A minibinder on the strands, helix and loops of a DUF2922 protein

The binder covers a patch of the target where nonpolar side chains from the strands lie beside a helix, bordered by loops that mix polar and greasy residues. The target is a DUF2922 domain-containing protein from Bacillota, and the binder is a helical protein of 80 residues. All structures and binding changes here are computed, and none is measured in the lab.

Target sequence: MARKLEMVFRDALGKIMKISVDNADENLTADSIKSAMESIISKNVFATETGDLIAIDGARIVDTNIQKLDFE

Starting binder: SPLSEEEEFAALIAFLGRFFSEEEVRERFEALKRGERPSRYALRMNHEVFVALGRFAGFSDEEIERLYEIHRAFIRRRLQ

The two are predicted to dock like this:
């Protein structure tokens, strides 16, 4: 079932940018996620309308499980 | 045999769609084809970041390097 990684960043004016990974790998670690987010900031890969990303605002993993109910 | 340009483009869109809206990614590349400025979401993809995102999405390192080269070639071709 779907596992989604959500990485949230903030610029200097408080604007938020979220990058999501659909069907994320099952073996993610907090350390690897934080390291990637720090690289995204330090390498200036992405920007908001108001500027460069300057801080991690948070990250989360969302697991969704669906149980199909079979009826006749 | 090697992928056609259209197949490479589709693979790159599917890959980037794991992180962004596929519609937004496609619009960005179509704008580049027309010679227009990129959208605010920069495709100034650093190799380290590209690899990290690819690994989060469960791609092998070999797949990631191939997609990175397709990305670089596509961008370079449109900006020259």
């Amino acid at each position: 079932m779907a596992r989604k990684l959500e990485m949230v960043f903030r610029d200097a004016l408080g604007k938020i940018m979220k990058i999501s990974v659909d069907n994320a790998d099952e073996n993610l670690t907090a350390d690897s996620i934080k390291s990637a987010m720090e690289s995204i900031i330090s390498k200036n890969v992405f920007a908001t309308e108001t500027g460069d990303l300057i801080a991690i605002d948070g990250a989360r993993i969302v697991d969704t499980n669906i149980q199909k109910l079979d009826f006749e | 045999s090697p992928l056609s340009e259209e197949e490479e483009f589709a693979a790159l869109i599917a890959f980037l769609g794991r992180f962004f809206s596929e519609e937004e990614v496609r619009e960005r590349f179509e704008a580049l084809k027309r010679g227009e400025r990129p959208s605010r979401y920069a495709l100034r993809m650093n190799h380290e970041v590209f690899v990290a995102l690819g690994r989060f999405a469960g791609f092998s390192d070999e797949e990631i390097e191939r997609l990175y080269e397709i990305h670089r070639a596509f961008i370079r071709r449109r900006l020259q």

At the start, the binder's first helix meets target Val21, Asp22 and Asn23, a loop runs along target Lys43 to Phe46, and its third helix rests on the target's helix and strands. Each candidate adds mutations to the current lead, initially this starting binder.

True or false: Y41M, A42F, A52T and R55H weaken predicted binding? True, it becomes weaker. Binder Met41 picks up target Phe46 and Thr52 settles against target Ala36, while Phe42 finds no steady partner and His55 stays marginal. Binder Glu48 gains a salt bridge to target Lys43, but Val49 loses target Ser39 and Ile40, and Asn46 loses Lys43. That lost packing may outweigh the gains.

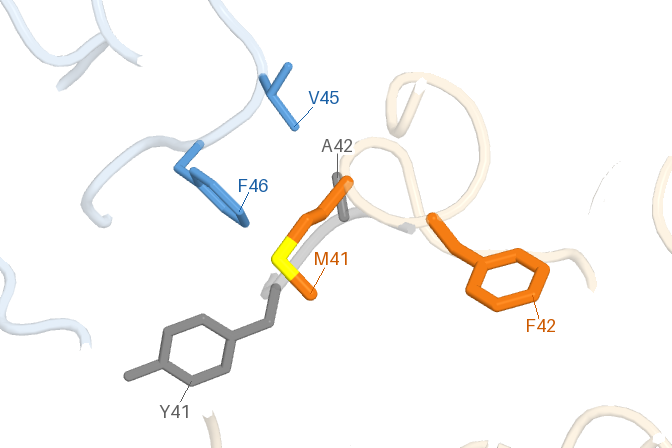
Y41M and A42F near target Val45 and Phe46, with the old binder laid onto the new pose, old side chains gray, new ones orange and target residues blue. In every panel, a dashed line is a polar contact in that particular model; the description keeps to bonds found in a majority of the models.

How do R40F and V49L rate: better binder, worse or equivalent? Far worse, the prediction says, with no reliable placement on the target. Binder Arg40 only grazes the target in the lead, but Val49 fits against target Ser39, Ile40 and Val45. A longer leucine might crowd that spot, though either mutation could be responsible.

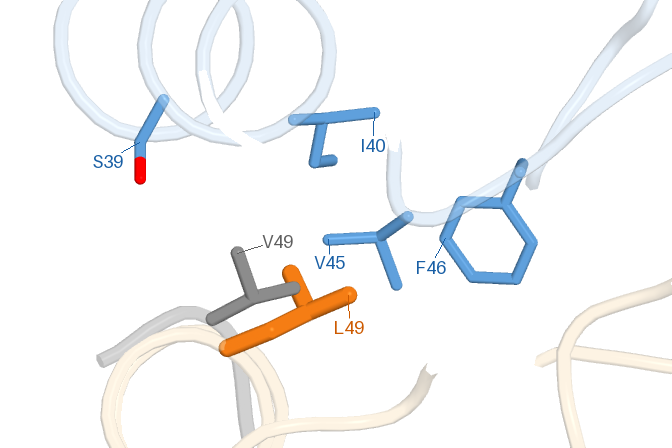
V49L beside target Ser39, Ile40, Val45 and Phe46.

If the current lead acquires F19M, Y41I and A57W, which way does binding move? Most likely sharply down, and the modelled complex becomes uncertain. Binder Phe19 gives up the ring that rests on target Val21, while Tyr41 and Ala57 have only glancing contacts to lose. Tryptophan may be too bulky where Ala57 approaches target Val21 and Asn23.

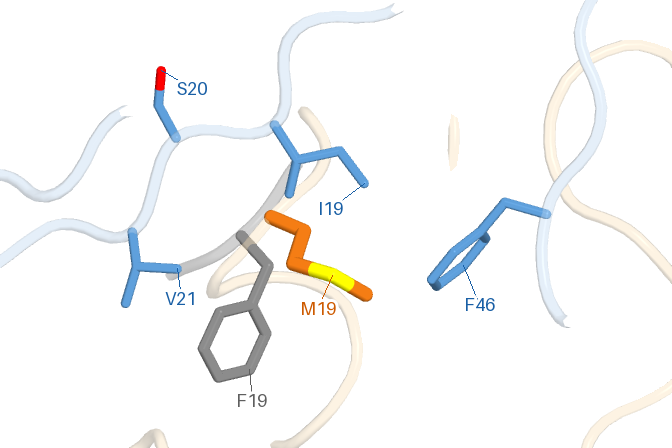
F19M with target Ile19, Ser20, Val21 and Phe46.

Is it true that F9D and F56T make a weaker binder? No, it is predicted to be stronger, and this candidate becomes the current lead. Binder position 9 has no steady target contact either way. Thr56 keeps the phenylalanine's packing on target Leu5, Val21 and Leu28 and its backbone hydrogen bond to Asp25, but lets go of Ser32, Ile33 and Ala36. Binder Glu48 now meets target Ser39 and forms a salt bridge with Lys43, while Val49 leaves Ser39. Perhaps the helix seats differently without the large ring.

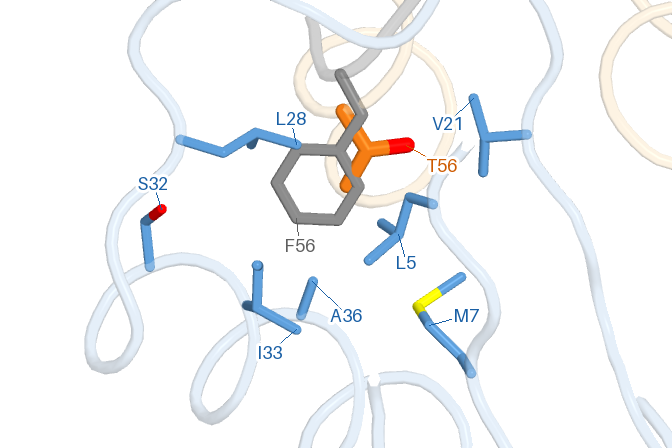
F56T among target Leu5, Met7, Val21, Leu28, Ile33 and Ala36.

Is a candidate with R18D and F19M better, worse or equivalent? Much worse in the model, which finds no convincing way to dock it. In the lead, binder Arg18 hydrogen bonds to the backbone of target Asp22 and Asn23. Aspartate is shorter and would bring negative charge near Asp22, a plausible penalty, although Phe19's ring disappears too.

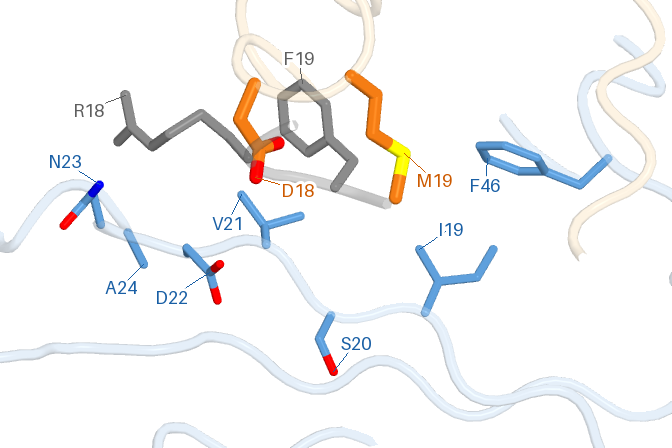
R18D and F19M near target Val21, Asp22 and Asn23.

Suppose the lead takes on Y41F and T56L: where does binding go? Probably nowhere, as the prediction stays about level, so the lead is unchanged. Binder Phe41 adds target Val45 to the tyrosine's contact with Phe46. Leu56 keeps the threonine's partners and also reaches target Met7, Ile33 and Ala36. The wider nonpolar contact brings no evident net benefit.

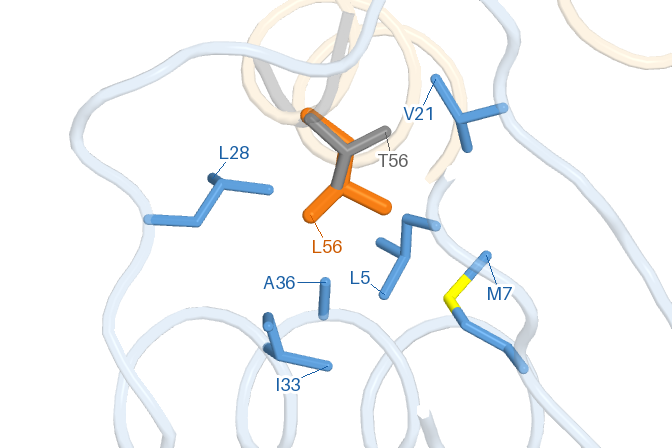
T56L surrounded by target Leu5, Met7, Val21, Leu28, Ile33 and Ala36.

True or false: A14R, S39Y and D61E lower predicted affinity? True, and by a lot, leaving no dependable bound arrangement. None of these binder positions touches the target steadily in the lead, so the contacts do not explain the result.

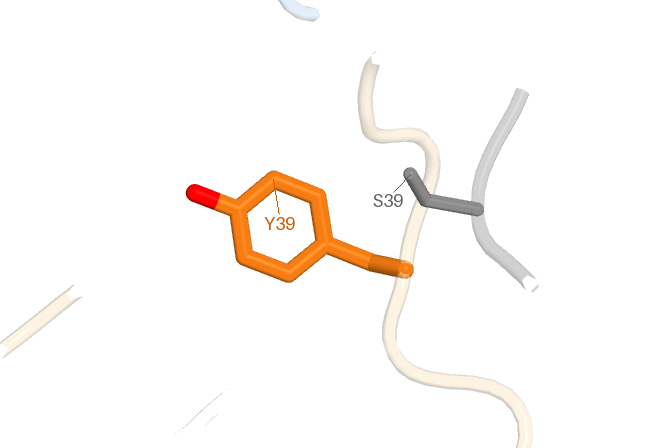
S39Y, with the variant laid onto the earlier design's pose and no target residue close enough to draw.

What is the verdict on R18L, R44Y, E48N and A52L: better, worse or the same? Far worse by computation, with the binder's position unresolved. Binder Arg18 and Arg44 hydrogen bond to the target's backbone in the lead, and Glu48 pairs with target Lys43. All three are replaced, and leucine adds bulk where binder Ala52 meets target Ala36. Any of these could hurt.

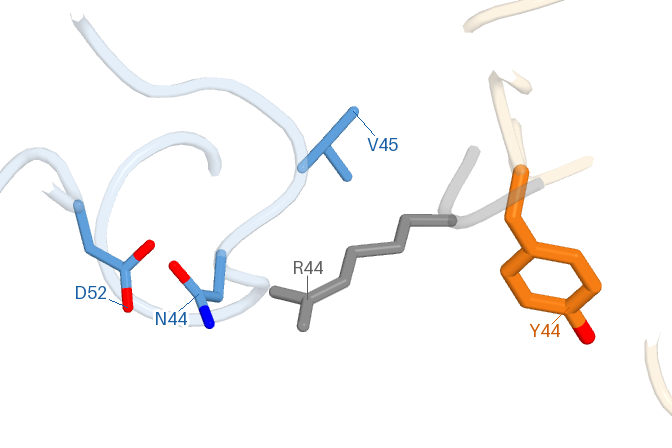
R44Y near target Asn44, Val45 and Asp52, with the variant laid onto the earlier design's pose.

Were the lead to gain R18Q, R55H and A57W, which direction would binding take? Steeply downward, most likely, and no trustworthy complex emerges. Glutamine can hydrogen bond, but lacks the reach and charge that binder Arg18 offers near target Asp22. Binder Arg55 and Ala57 only skim the loop around target Asp25, though tryptophan could crowd it.

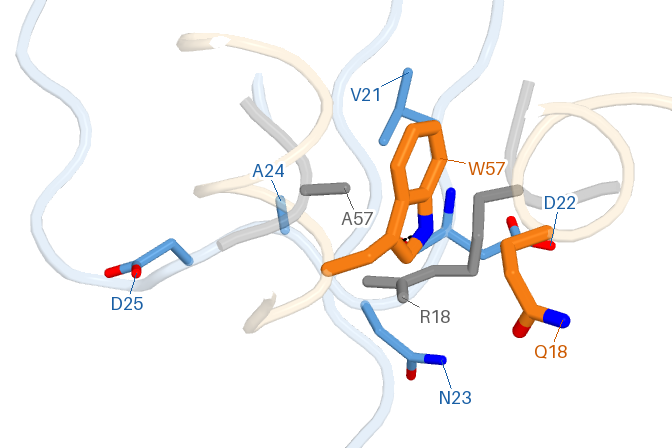
A57W and R18Q along target Val21 to Asp25.

True or false: Y41Q and T56I give a weaker binder? True, according to the prediction. Binder Gln41 still touches target Phe46, and Ile56 adds target Met7 and Ala36 to the threonine's contacts. However, binder Val49 loses target Ile40, and Arg18 loses its backbone-to-backbone bond with target Asp22. Glutamine may also be a poorer partner for Phe46 than an aromatic ring is.

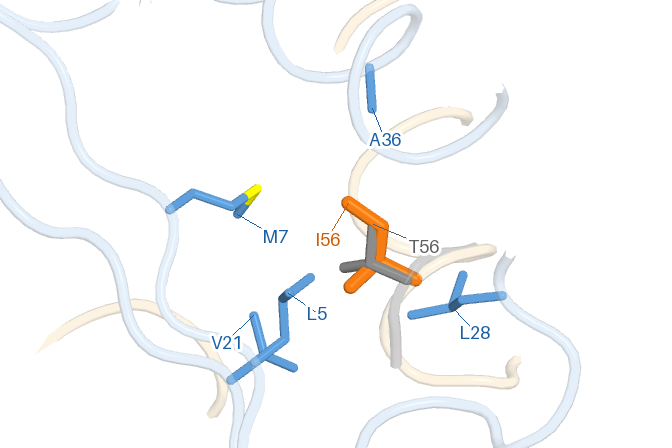
T56I with target Leu5, Met7, Val21, Leu28 and Ala36.

Do R18W, N46E, L53F and T56Y leave the binder better, worse or equivalent? The model makes it much worse and cannot place it with confidence. Large rings replace binder Arg18, with its bonds to target Asp22 and Asn23, Leu53, near target Ile40, and Thr56, against target Leu28. Binder Asn46, which touches target Lys43, turns acidic. Crowding is a reasonable guess, but no single cause stands out.

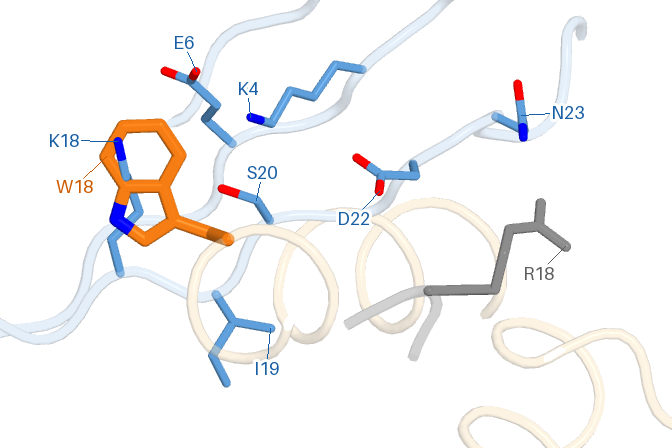
R18W near target Ser20, Asp22 and Asn23, with the variant laid onto the earlier design's pose.

If S39Y, A42P, T56I and G58A join the lead, how does binding shift? Upward, the prediction suggests, making this the current lead. Binder Tyr39 reaches where serine did not, lying on target Ala47 and hydrogen bonding to Asp52. Ile56 adds target Met7, Ala58 leans on target Asp25, and Pro42 makes no steady contact. Binder Phe19 and Phe20 both gain target Ile19, though Arg18 loses its backbone-to-backbone bond. S39Y and T56I each appeared in a weaker candidate, so the accompanying mutations seem to matter.

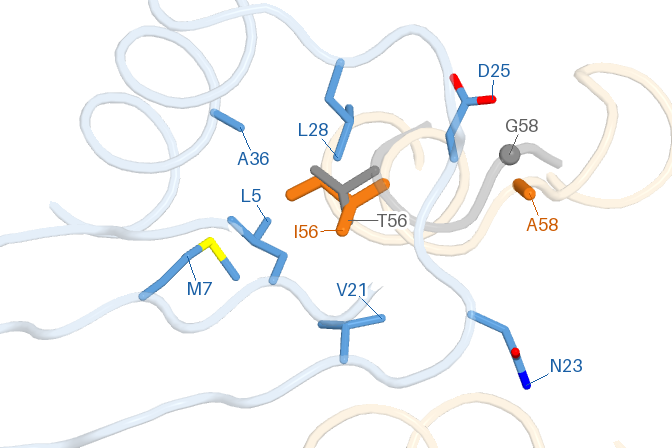
T56I and G58A beside target Leu5, Met7, Val21, Asp25 and Leu28.

Is it true that F20Y and R40V weaken binding? Yes, the predicted drop is large. Binder Arg40 now has a salt bridge to target Asp52 and a hydrogen bond to the backbone of Asn44. Valine touches target Phe46 and Ala47 but can make neither polar link. Binder Tyr20 loses target Ile19, and Tyr41 loses its backbone bond to target Val45 and its contact with Phe46. The binder's loop appears to loosen its grip.

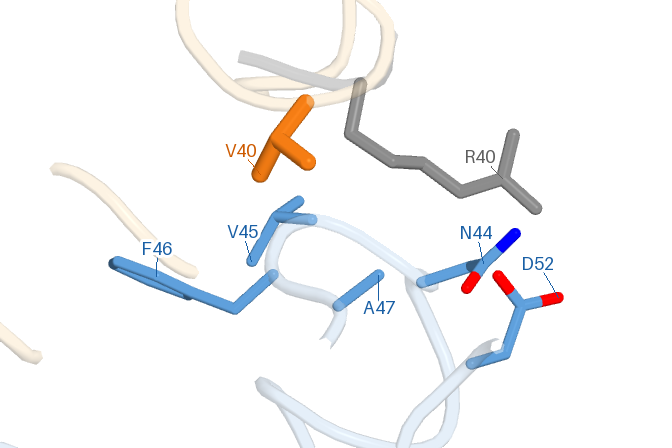
R40V next to target Asn44, Val45, Phe46, Ala47 and Asp52.

How does a candidate with R40Y, N46P and L79V compare: better, worse or equivalent? It is a better binder in the model and takes over as the current lead. Binder Tyr40 lies along target Val45, Phe46 and Ala47, and replaces the salt bridge to Asp52 with a hydrogen bond. Tyr39 switches from Asp52 to target Asn44. Pro46 keeps target Lys43 and adds Val45, while Val79 has no steady contact. Unlike valine, tyrosine can still bond to Asp52, which may help.

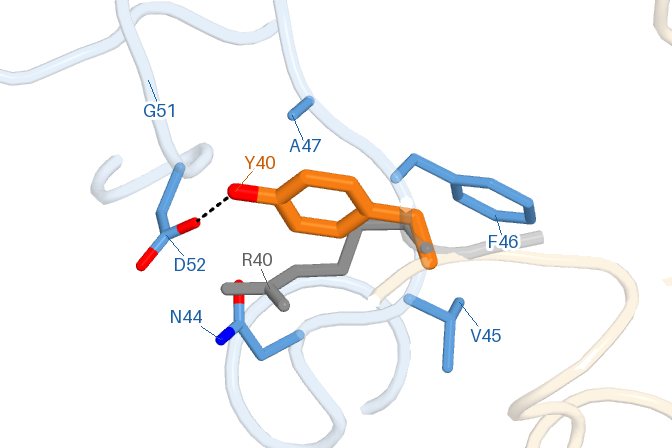
R40Y against target Val45, Phe46, Ala47 and Asp52.

Imagine the lead with L43Q, D61E and Y68F: which way does binding go? Far down, most likely. None of these binder positions contacts the target steadily, before or after. Yet binder Tyr39 loses its hydrogen bond to target Asn44, and Tyr40 loses target Val45 and Asp52. The effect is presumably indirect, perhaps through the shape of the binder's loop.

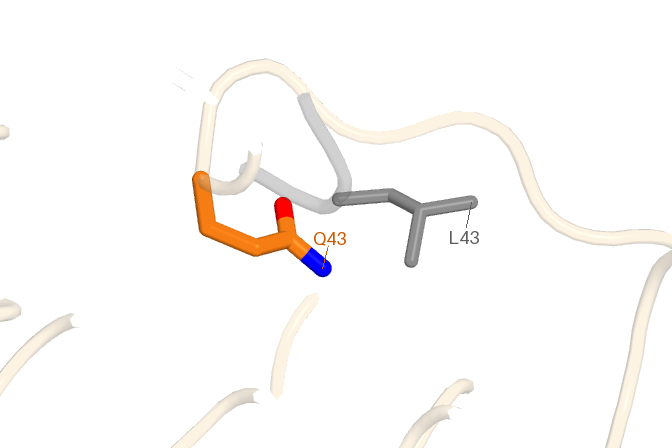
L43Q, with the old binder laid onto the new pose and no target residue close enough to draw.

True or false: F20V, Y40R and R78Y reduce predicted affinity? False, it rises, and the mutations are kept. Binder Val20 holds target Phe46 but gives up Ile19, and Tyr78 has no steady contact. Arg40 trades the tyrosine's packing for contact with target Asn44 and a renewed salt bridge to Asp52. Binder Tyr39 also returns to target Ala47 and Asp52. Engaging that aspartate from both positions may help, though no mutation is tested alone.

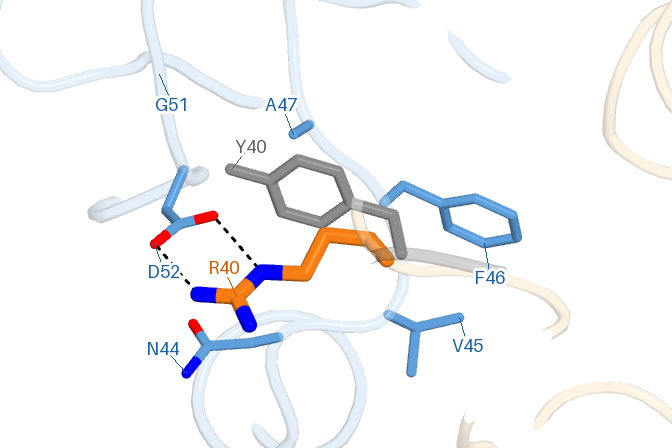
Y40R near target Asn44, Val45, Phe46, Ala47 and Asp52.

That candidate is the best overall, with a confidently modelled interface and far better predicted binding than the start. It carries F9D, F20V, S39Y, A42P, N46P, F56I, G58A, R78Y and L79V.

Final binder: SPLSEEEEDAALIAFLGRFVSEEEVRERFEALKRGERPYRYPLRMPHEVFVALGRIAAFSDEEIERLYEIHRAFIRRYVQ

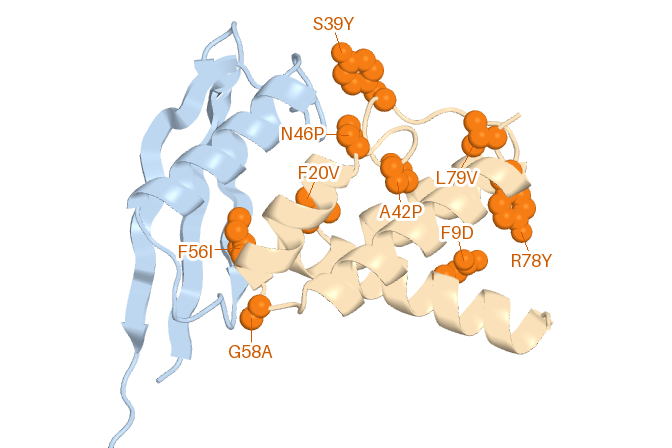
The whole final complex, with the target pale blue, the binder pale orange and side chains that differ from the start as orange spheres.

For this target, the predictions favor nonpolar packing bordered by polar anchors. Binder Ile56 covers target Leu5, Met7, Val21, Leu28 and Ala36, although threonine and leucine also serve there. Binder Phe19 covers target Ile19 and Val21, compact Val49 and Ala52 meet target Val45 and Ala36, and Val20, Tyr41 and Leu53 gather around target Phe46. Around this core, the predictions favor binder Arg18 at the backbone of target Asp22, Glu48 beside target Ser39 and Lys43, and side chains at 39 and 40 that can bond to target Asp52, ideally tyrosine and arginine.

They weigh against replacing binder Arg18 or Phe19, putting tryptophan at 57, or placing a purely nonpolar residue at 40. Each of those changes comes with other mutations, so these are cautions drawn from combinations. Even changes to residues with no steady target contact can cost a great deal of predicted binding.